# Reading substitutions in a nanobody against an RNA methyltransferase

The target is an RNA methyltransferase from Pseudomonadota, or possibly one domain of it.

Target sequence: MATYRDIQTYVKERYGIVAQSGWIAHVKELNGLPIKSLRKTTRLKQCPQQWRGAIEEAMRHFGWLG

Starting nanobody, numbered sequentially rather than by an antibody scheme: QLQLQESGPGLVKPSETLSLTCTVSGGSISEPGYAWGWIRQPPGKGLEWIGDIFYFGGTLYNPSLENRVTISVDTSKNQFSLKLSSVTAADTAVYYCARATYSAGGRRSEDVRGQGTLVTVSS

Co-folded model of the target and the binder:
């Protein structure tokens, strides 16, 4: 199963940026994916709107989204 | 063959908004992994990157221009556009649309460029 690091590597290779793990958690929440827990600071690291689509593309590549 | 064609007015008055459209043929803006960008070259000067847009709507802008620039994409028309507000004579340039990629480390590499269109800012 793909990990947050797999998402980060995909985005870095295609778009040149390093997605923070909090951004990935935020995009999971926006798409209704399971979130086992939210750290107190996860919500404070919301994904910038301009990069949400890149993370969603990575999620589709790994089968998290359809 | 992927082709990019700029269109829009060649003459714009000072203080008004410069507006250009790039029409993409022979390929699709919806293809992941590409940036769709605008660059310009003022007379006698080097190329200046203006900004990029991705198919999902995310944008990157040159910090020196970001207060005046909006780039938009319409994937259904296979077009993207540039609006540059509050123009002055310093904005006179040949404007190009381009396809680019970003590598790890954030390096931009351009692989297709349109022929360019001269936009003159003048009374």
């Amino acid at each position: 199963m793909a990990t947050y690091r797999d998402i980060q590597t995909y985005v870095k290779e295609r778009y040149g940026i390093v997605a923070q793990s909090g951004w990935i958690a935020h995009v999971k929440e926006l798409n209704g994916l399971p979130i086992k827990s939210l750290r107190k600071t996860t919500r404070l690291k919301q994904c910038p709107q301009q990069w949400r689509g890149a993370i969603e593309e990575a999620m589709r590549h790994f089968g998290w989204l359809g | 063959q992927l082709q990019l064609q700029e269109s829009g007015p060649g003459l714009v008055k000072p203080s008004e908004t410069l507006s250009l459209t790039c029409t993409v043929s022979g390929g699709s803006i919806s293809e992941p992994g590409y940036a769709w960008g605008w660059i310009r070259q003022p007379p006698g000067k080097g190329l200046e990157w203006i900004g990029d847009i991705f198919y999902f709507g995310g944008t990157l802008y040159n910090p020196s221009l970001e207060n005046r620039v909006t780039i938009s994409v319409d994937t259904s028309k296979n077009q993207f556009s540039l609006k540059l507000s509050s123009v002055t004579a310093a904005d006179t340039a040949v404007y190009y649309c381009a396809r680019a990629t970003y590598s790890a480390g954030g390096r931009r590499s351009e692989d297709v460029r349109g022929q360019g269109t001269l936009v003159t800012v003048s009374s």

Every structure and effect on binding here is a computational prediction, not a measurement.

## Trial 1: S103T

Q: Binder S103, in CDR3, grazes target K12 and E13. Is the predicted effect of S103T on affinity enhancing, neutral or detrimental?

A: Neutral. T103 brushes target K12 and G16, so the added methyl group seems to find little to pack against. The starting design remains the parent, the best design so far and the basis for the next trial.

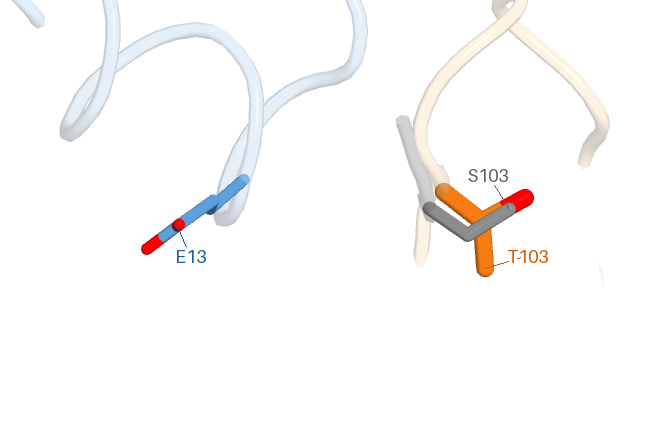
S103T near target E13, with the old side chain in gray, the new one in orange and the target in blue. These views use one predicted model apiece and draw its polar contacts as dashes; the text counts only contacts that most of the models share.

## Trial 2: P32S

Q: In CDR1, binder P32 lightly touches target R14, Y15 and E57. Is the P32S variant modelled to bind more tightly than the parent?

A: Yes, more tightly. S32 hydrogen-bonds to target R14 and E57, both in helices. A hydroxyl can both accept and donate hydrogen bonds, which probably suits these oppositely charged neighbours better than proline's nonpolar ring. P32S is carried forward.

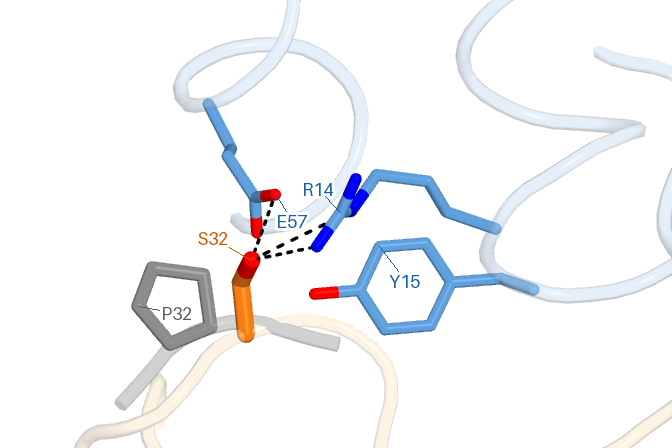
P32S with target R14, Y15 and E57.

## Trial 3: G33E

Q: The backbone of binder G33, also in CDR1, hydrogen-bonds to target Y15. Does G33E sacrifice predicted binding strength?

A: Yes, a great deal. No reliable bound arrangement emerges, so new contacts cannot be read. The backbone may approach target Y15 too closely to leave room for a glutamate side chain. The parent keeps G33.

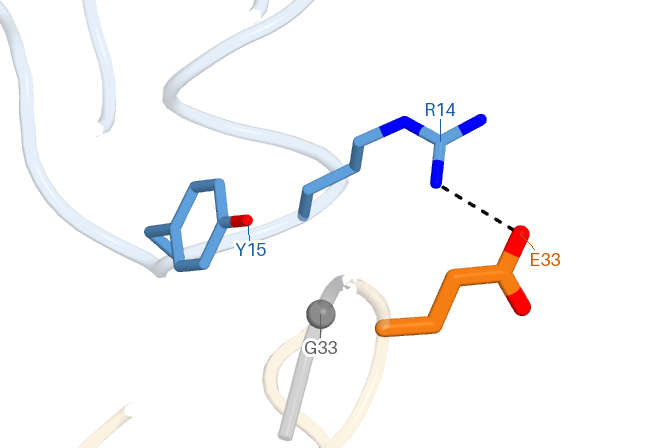
G33E with target R14 and Y15.

## Trial 4: G58S

Q: Binder G58, in CDR2, only just reaches target Q50. Is the G58S variant predicted to bind more strongly?

A: No, it appears to bind more weakly. Yet S58 rests against target Q50 and hydrogen-bonds to the backbone of Q49 and Q50. These contacts do not explain the loss, though taking the hydroxyl out of water may cost more than they repay. The substitution is dropped.

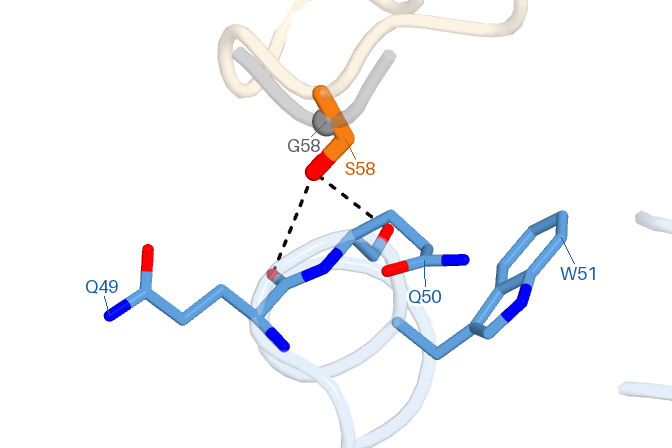
G58S with target Q49, Q50 and W51.

## Trial 5: Y102W

Q: Binder Y102, in CDR3, lies against target Y15. In which direction does Y102W shift predicted affinity?

A: Neither; affinity is likely unchanged. The larger ring of W102 only skims target Y15 and G16. Since looser packing has no evident cost, this side chain probably contributes little. The parent stays as it is.

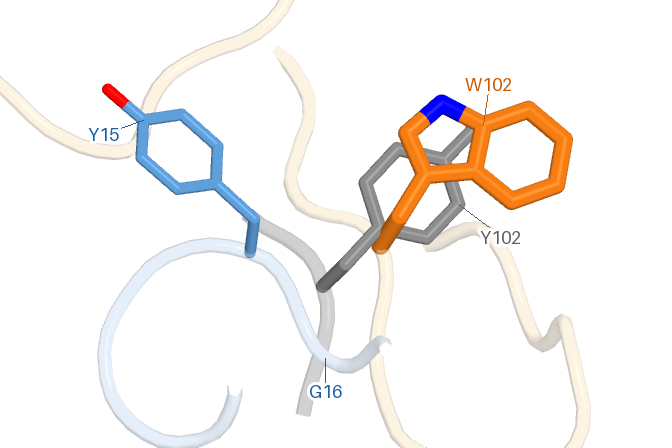
Y102W with target Y15 and G16.

## Trial 6: Y102I

Q: Y102I replaces the same binder ring, which leans on target Y15, with a branched aliphatic side chain. If built, would this variant be expected to beat the parent at binding?

A: Probably not; they would be even. I102 makes glancing contact with target E13 through G16. Elsewhere, binder F56 gains packing with target W51, binder A104 meets target E13, and the backbones of binder G58 and target Q50 hydrogen-bond. These gains may offset the missing ring, or the ring may matter little. Y102 stays.

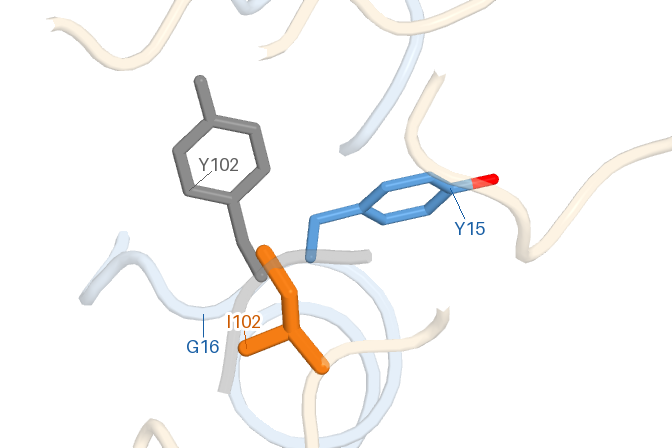
Y102I with target Y15 and G16.

## Trial 7: F54G

Q: Binder F54, in CDR2, nestles against target Y15 and W51. Would you class the computed effect of F54G as enhancing, neutral or detrimental?

A: Detrimental, and severely so. The nanobody can no longer be placed on the target with confidence. Glycine removes the whole ring, which likely leaves a gap beside these aromatic target residues and gives up hydrophobic packing central to the interface. The parent keeps F54.

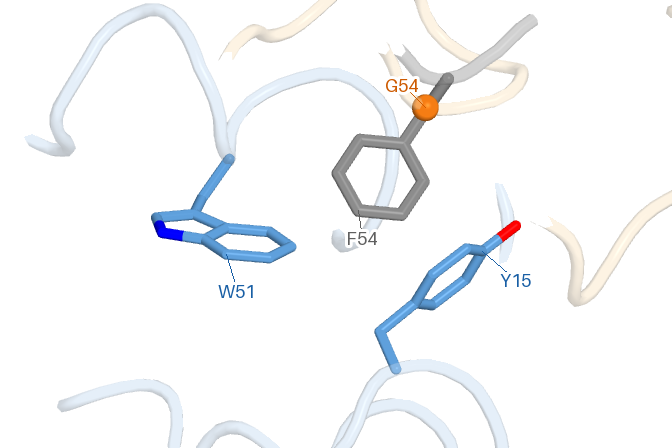
F54G laid onto the parent's pose, with target Y15 and W51.

## Trial 8: A104G

Q: Binder A104, in CDR3, sits against target K12. Is the A104G variant predicted to bind more tightly than the parent?

A: No, about as tightly. G104 has no lasting contact with the target, which suggests that a small patch of packing against a flexible lysine is worth little. The substitution is not kept.

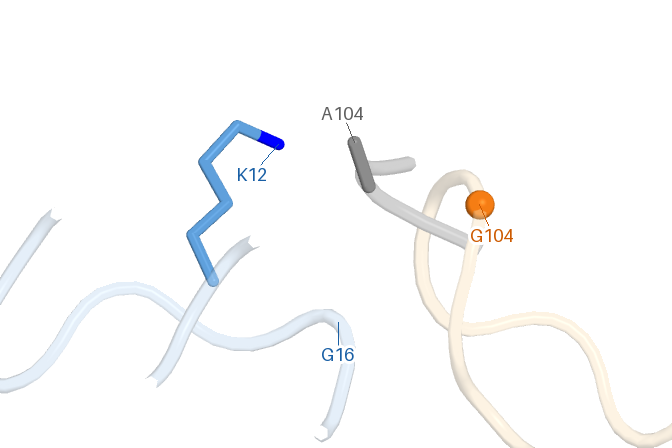
A104G with target K12 and G16.

## Trial 9: S109T

Q: Binder S109, further along CDR3, makes no consistent contact with the target. Does S109T give up any modelled binding strength?

A: No, strength is preserved. T109 also stays clear of the target, so this conservative change presumably leaves the interface undisturbed. The parent is unchanged.

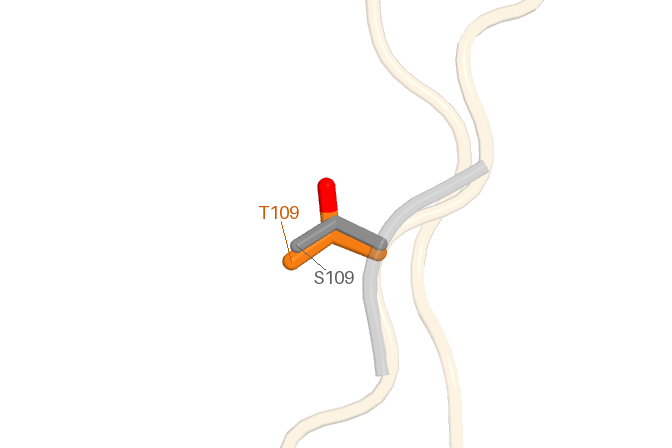
S109T, with no target residue close enough to be drawn.

## Trial 10: Y55K

Q: In the parent, binder Y55 of CDR2 hydrogen-bonds to target E57 and R60. Which way does Y55K move predicted affinity?

A: Downward; affinity likely drops sharply, and the variant finds no convincing position on the target. Lysine could in principle pair with target E57, but it would bring positive charge toward R60. It also lacks tyrosine's rigid ring and hydroxyl, which probably serve to reach both partners together. Y55 stays.

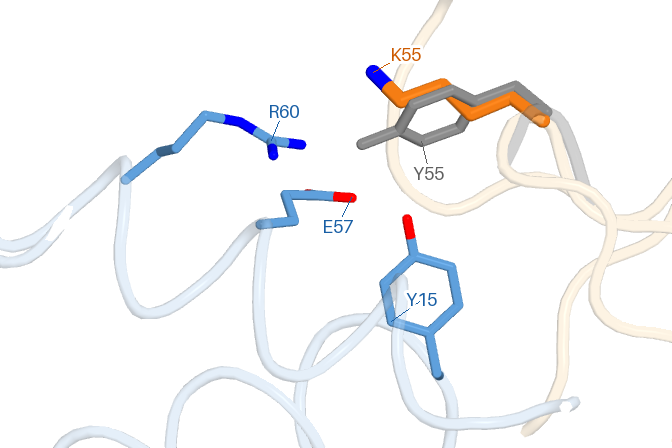
Y55K laid onto the parent's pose, with target Y15, E57 and R60.

## Trial 11: G33W

Q: G33W adds an indole ring where the binder's CDR1 backbone hydrogen-bonds to target Y15. Assuming the variant were made, would it be expected to outdo the parent?

A: Probably not; it would fall far short. W33 keeps the backbone bond and adds packing against target R14, so the contacts alone do not account for the drop. Together with G33E, the result suggests that the loop depends on glycine's small size or its unusual backbone freedom. G33 is retained.

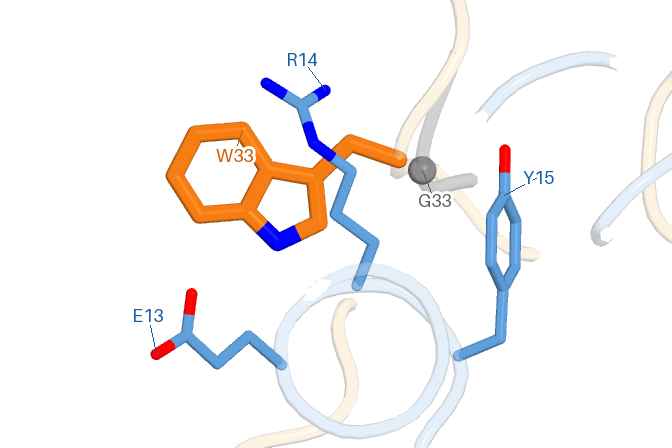
G33W with target E13, R14 and Y15.

## Trial 12: S32N

Q: Binder S32, in CDR1, hydrogen-bonds to target R14 and E57. Is S32N enhancing, neutral or detrimental for modelled affinity?

A: Detrimental. N32 presses against target E57 and still hydrogen-bonds to it, but the link to R14 is gone. The longer amide seems less able than serine's compact hydroxyl to bridge these residues. The parent keeps S32.

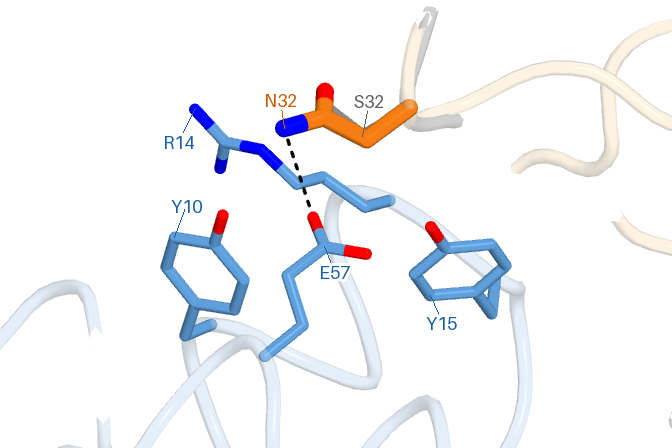
S32N with target Y10, R14, Y15 and E57.

## Trial 13: S32K

Q: S32K swaps the binder hydroxyl linking target R14 and E57 for a long, positively charged side chain. Is this variant computed to bind more tightly than the parent?

A: No, much less tightly. K32 lies against target R60, putting like charges close together, and the nanobody shifts on the target. Binder G33 loses its backbone bond to target Y15, and binder F54 leaves target W51.

In the new arrangement, binder F56 meets target W51, and binder G105 and G106 form backbone hydrogen bonds with the backbone of target E13. These apparently cannot make up for the repulsion and the lost contacts. S32 stays.

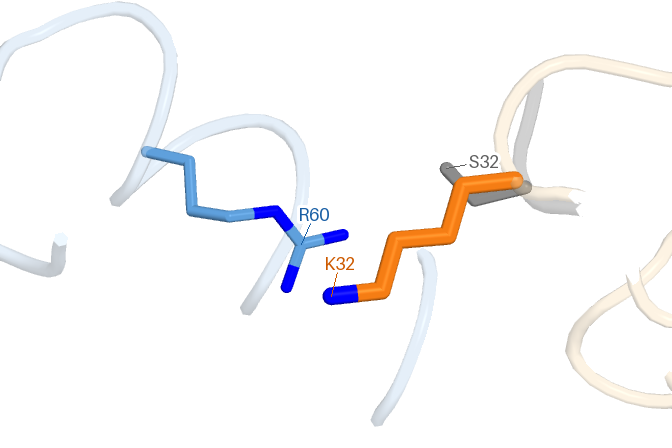
S32K with target R60, the parent laid onto the new pose.

## Trial 14: S103D

Q: In the current parent, binder S103 of CDR3 just brushes target G16. Is the S103D variant predicted to bind more strongly?

A: Yes, it appears to bind more strongly. D103 only grazes target K12 and G16, so direct contacts do not explain the gain. A longer-range attraction between its carboxylate and positively charged K12 is plausible, although no salt bridge is seen. S103D joins P32S in the parent.

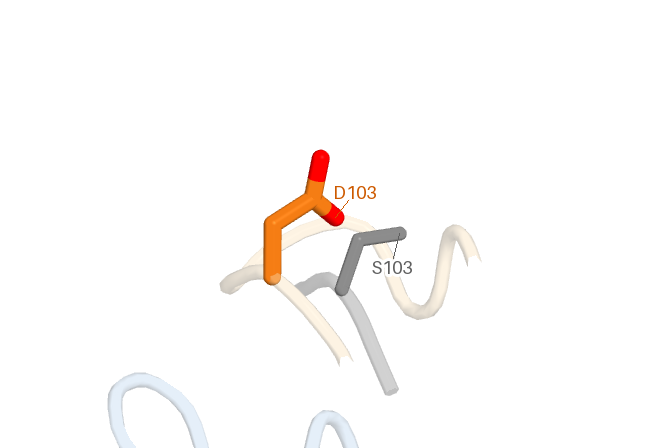
S103D, with no target residue near enough to be shown.

## Trial 15: D103G

Q: Binder D103 now sits at the edge of target K12 and G16. In which direction do you expect D103G to shift computed affinity?

A: Downward; affinity likely drops. The backbone of G103 hydrogen-bonds to that of target E13, while target Q50 gains packing from binder F56 and hydrogen bonds from binder T59. However, the hydrogen bonds from binder S32 to target E57 and from binder Y55 to target R60 disappear, and F56 leaves target G53.

Removing the charge and loosening CDR3 may let the binder trade valuable contacts for poorer ones. D103 is retained.

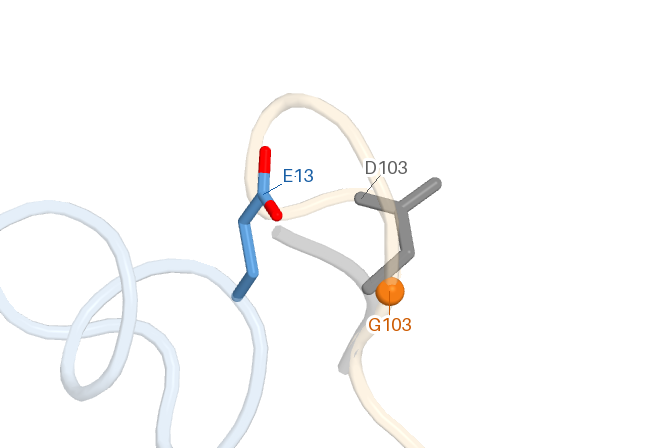
D103G with target E13, the parent laid onto the new pose.

## Trial 16: G33L

Q: G33L puts an aliphatic side chain on the binder CDR1 residue whose backbone bonds to target Y15. Does it sacrifice predicted binding strength?

A: Yes, heavily. The prediction yields no trustworthy complex. Acidic, aromatic and aliphatic replacements all fare badly here, which points to a need for glycine's size or flexibility more than to any side-chain chemistry. The parent keeps G33.

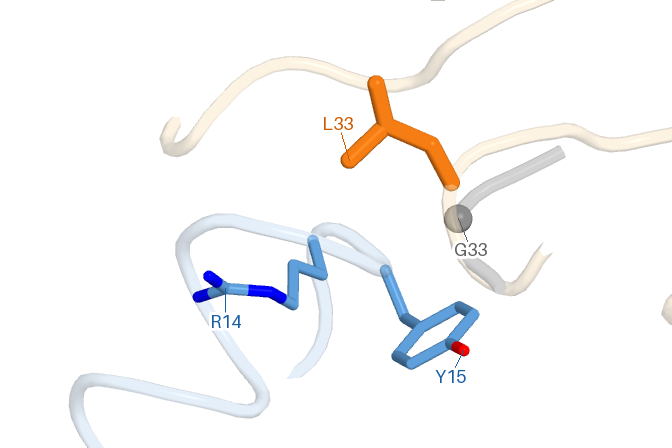
G33L with target R14 and Y15.

## Trial 17: Y55V

Q: Binder Y55 reaches from CDR2 to hydrogen-bond with target E57 and R60. Is the Y55V variant expected to bind more strongly?

A: No, it appears to bind far more weakly, and its placement on the target is uncertain. Valine is short, and its side chain cannot hydrogen-bond. As with lysine, the likely problem is the loss of a hydroxyl held out toward the charged pair. Y55 stays.

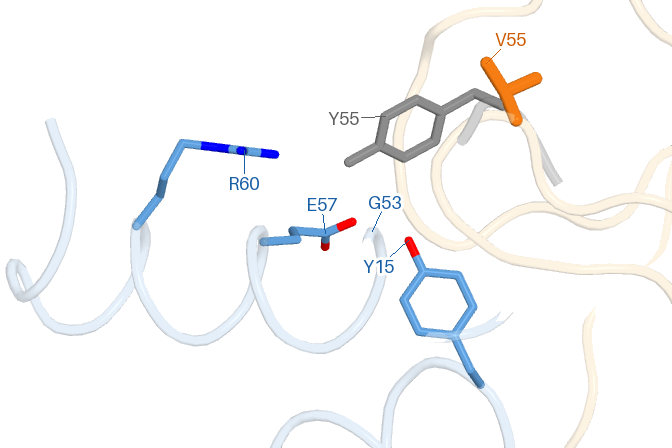
Y55V laid onto the parent's pose, with target Y15, G53, E57 and R60.

## Trial 18: G58A

Q: Binder G58, in CDR2, has faint contact with target Q50. If the G58A variant were built, would it be predicted to beat the parent?

A: Probably not; they would be level. A58 tucks against target Q50 and W51, and the backbone of binder T59 gains a hydrogen bond to Q50, with no clear net benefit. Since a methyl is tolerated, serine's earlier penalty may stem from its hydroxyl. G58A is not carried forward.

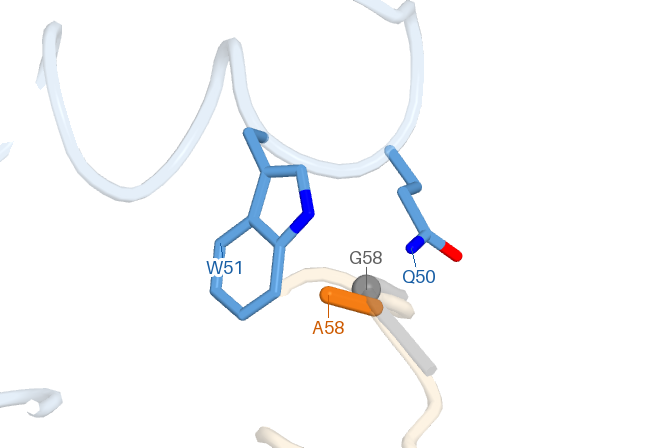
G58A with target Q50 and W51.

## Trial 19: F54Y

Q: The ring of binder F54, in CDR2, contacts target Y15 and W51. Is the predicted effect of F54Y enhancing, neutral or detrimental?

A: Enhancing. Y54 keeps the same aromatic partners, while binder Y102 stops packing against target Y15. Tyrosine preserves the ring that F54G removes, but no new hydrogen bond appears, so the contacts leave the gain unexplained. A subtly better fit is one possibility. F54Y is carried forward.

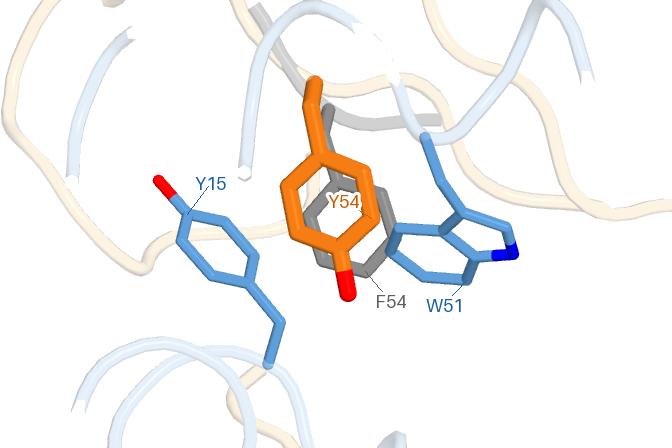
F54Y with target Y15 and W51.

## The resulting design

The best design is P32S/F54Y/S103D. It is predicted to bind far better than the starting nanobody, and its interface is modelled with confidence.

Final sequence: QLQLQESGPGLVKPSETLSLTCTVSGGSISESGYAWGWIRQPPGKGLEWIGDIYYFGGTLYNPSLENRVTISVDTSKNQFSLKLSSVTAADTAVYYCARATYDAGGRRSEDVRGQGTLVTVSS

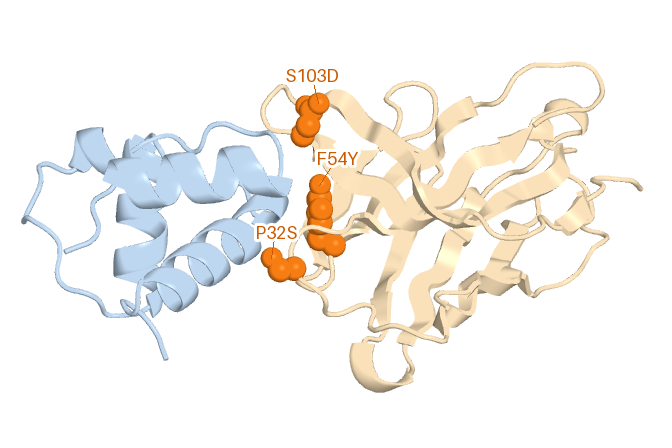
The whole final complex, with the target in pale blue, the binder in pale orange and the side chains of P32S/F54Y/S103D as orange spheres.

## What this target wants from a binder

The predictions favor an aromatic, hydrophobic CDR2 surface over target Y15 and W51. Binder position 54 contacts both and appears to need a ring, with tyrosine preferred to phenylalanine. Binder F56 covers target Y15, G53 and A54, and binder L60 meets target W51, though neither is varied here.

Beside this patch, the predictions favor hydroxyls facing the target's charges: a small serine at binder 32 for target R14 and E57, and tyrosine at binder 55 for target E57 and R60. They also favor glycine at binder 33, whose backbone bonds to target Y15. CDR3 is more forgiving, tolerating the changes tried at 102, 104 and 109 while preferring aspartate at 103.

The binder changes predicted to cost most are bulky side chains at 33, removal of the ring at 54, lysine or valine at 55, and lysine at 32. Asparagine at 32, serine at 58 and glycine at 103 are also disfavored, even though each forms hydrogen bonds with the target.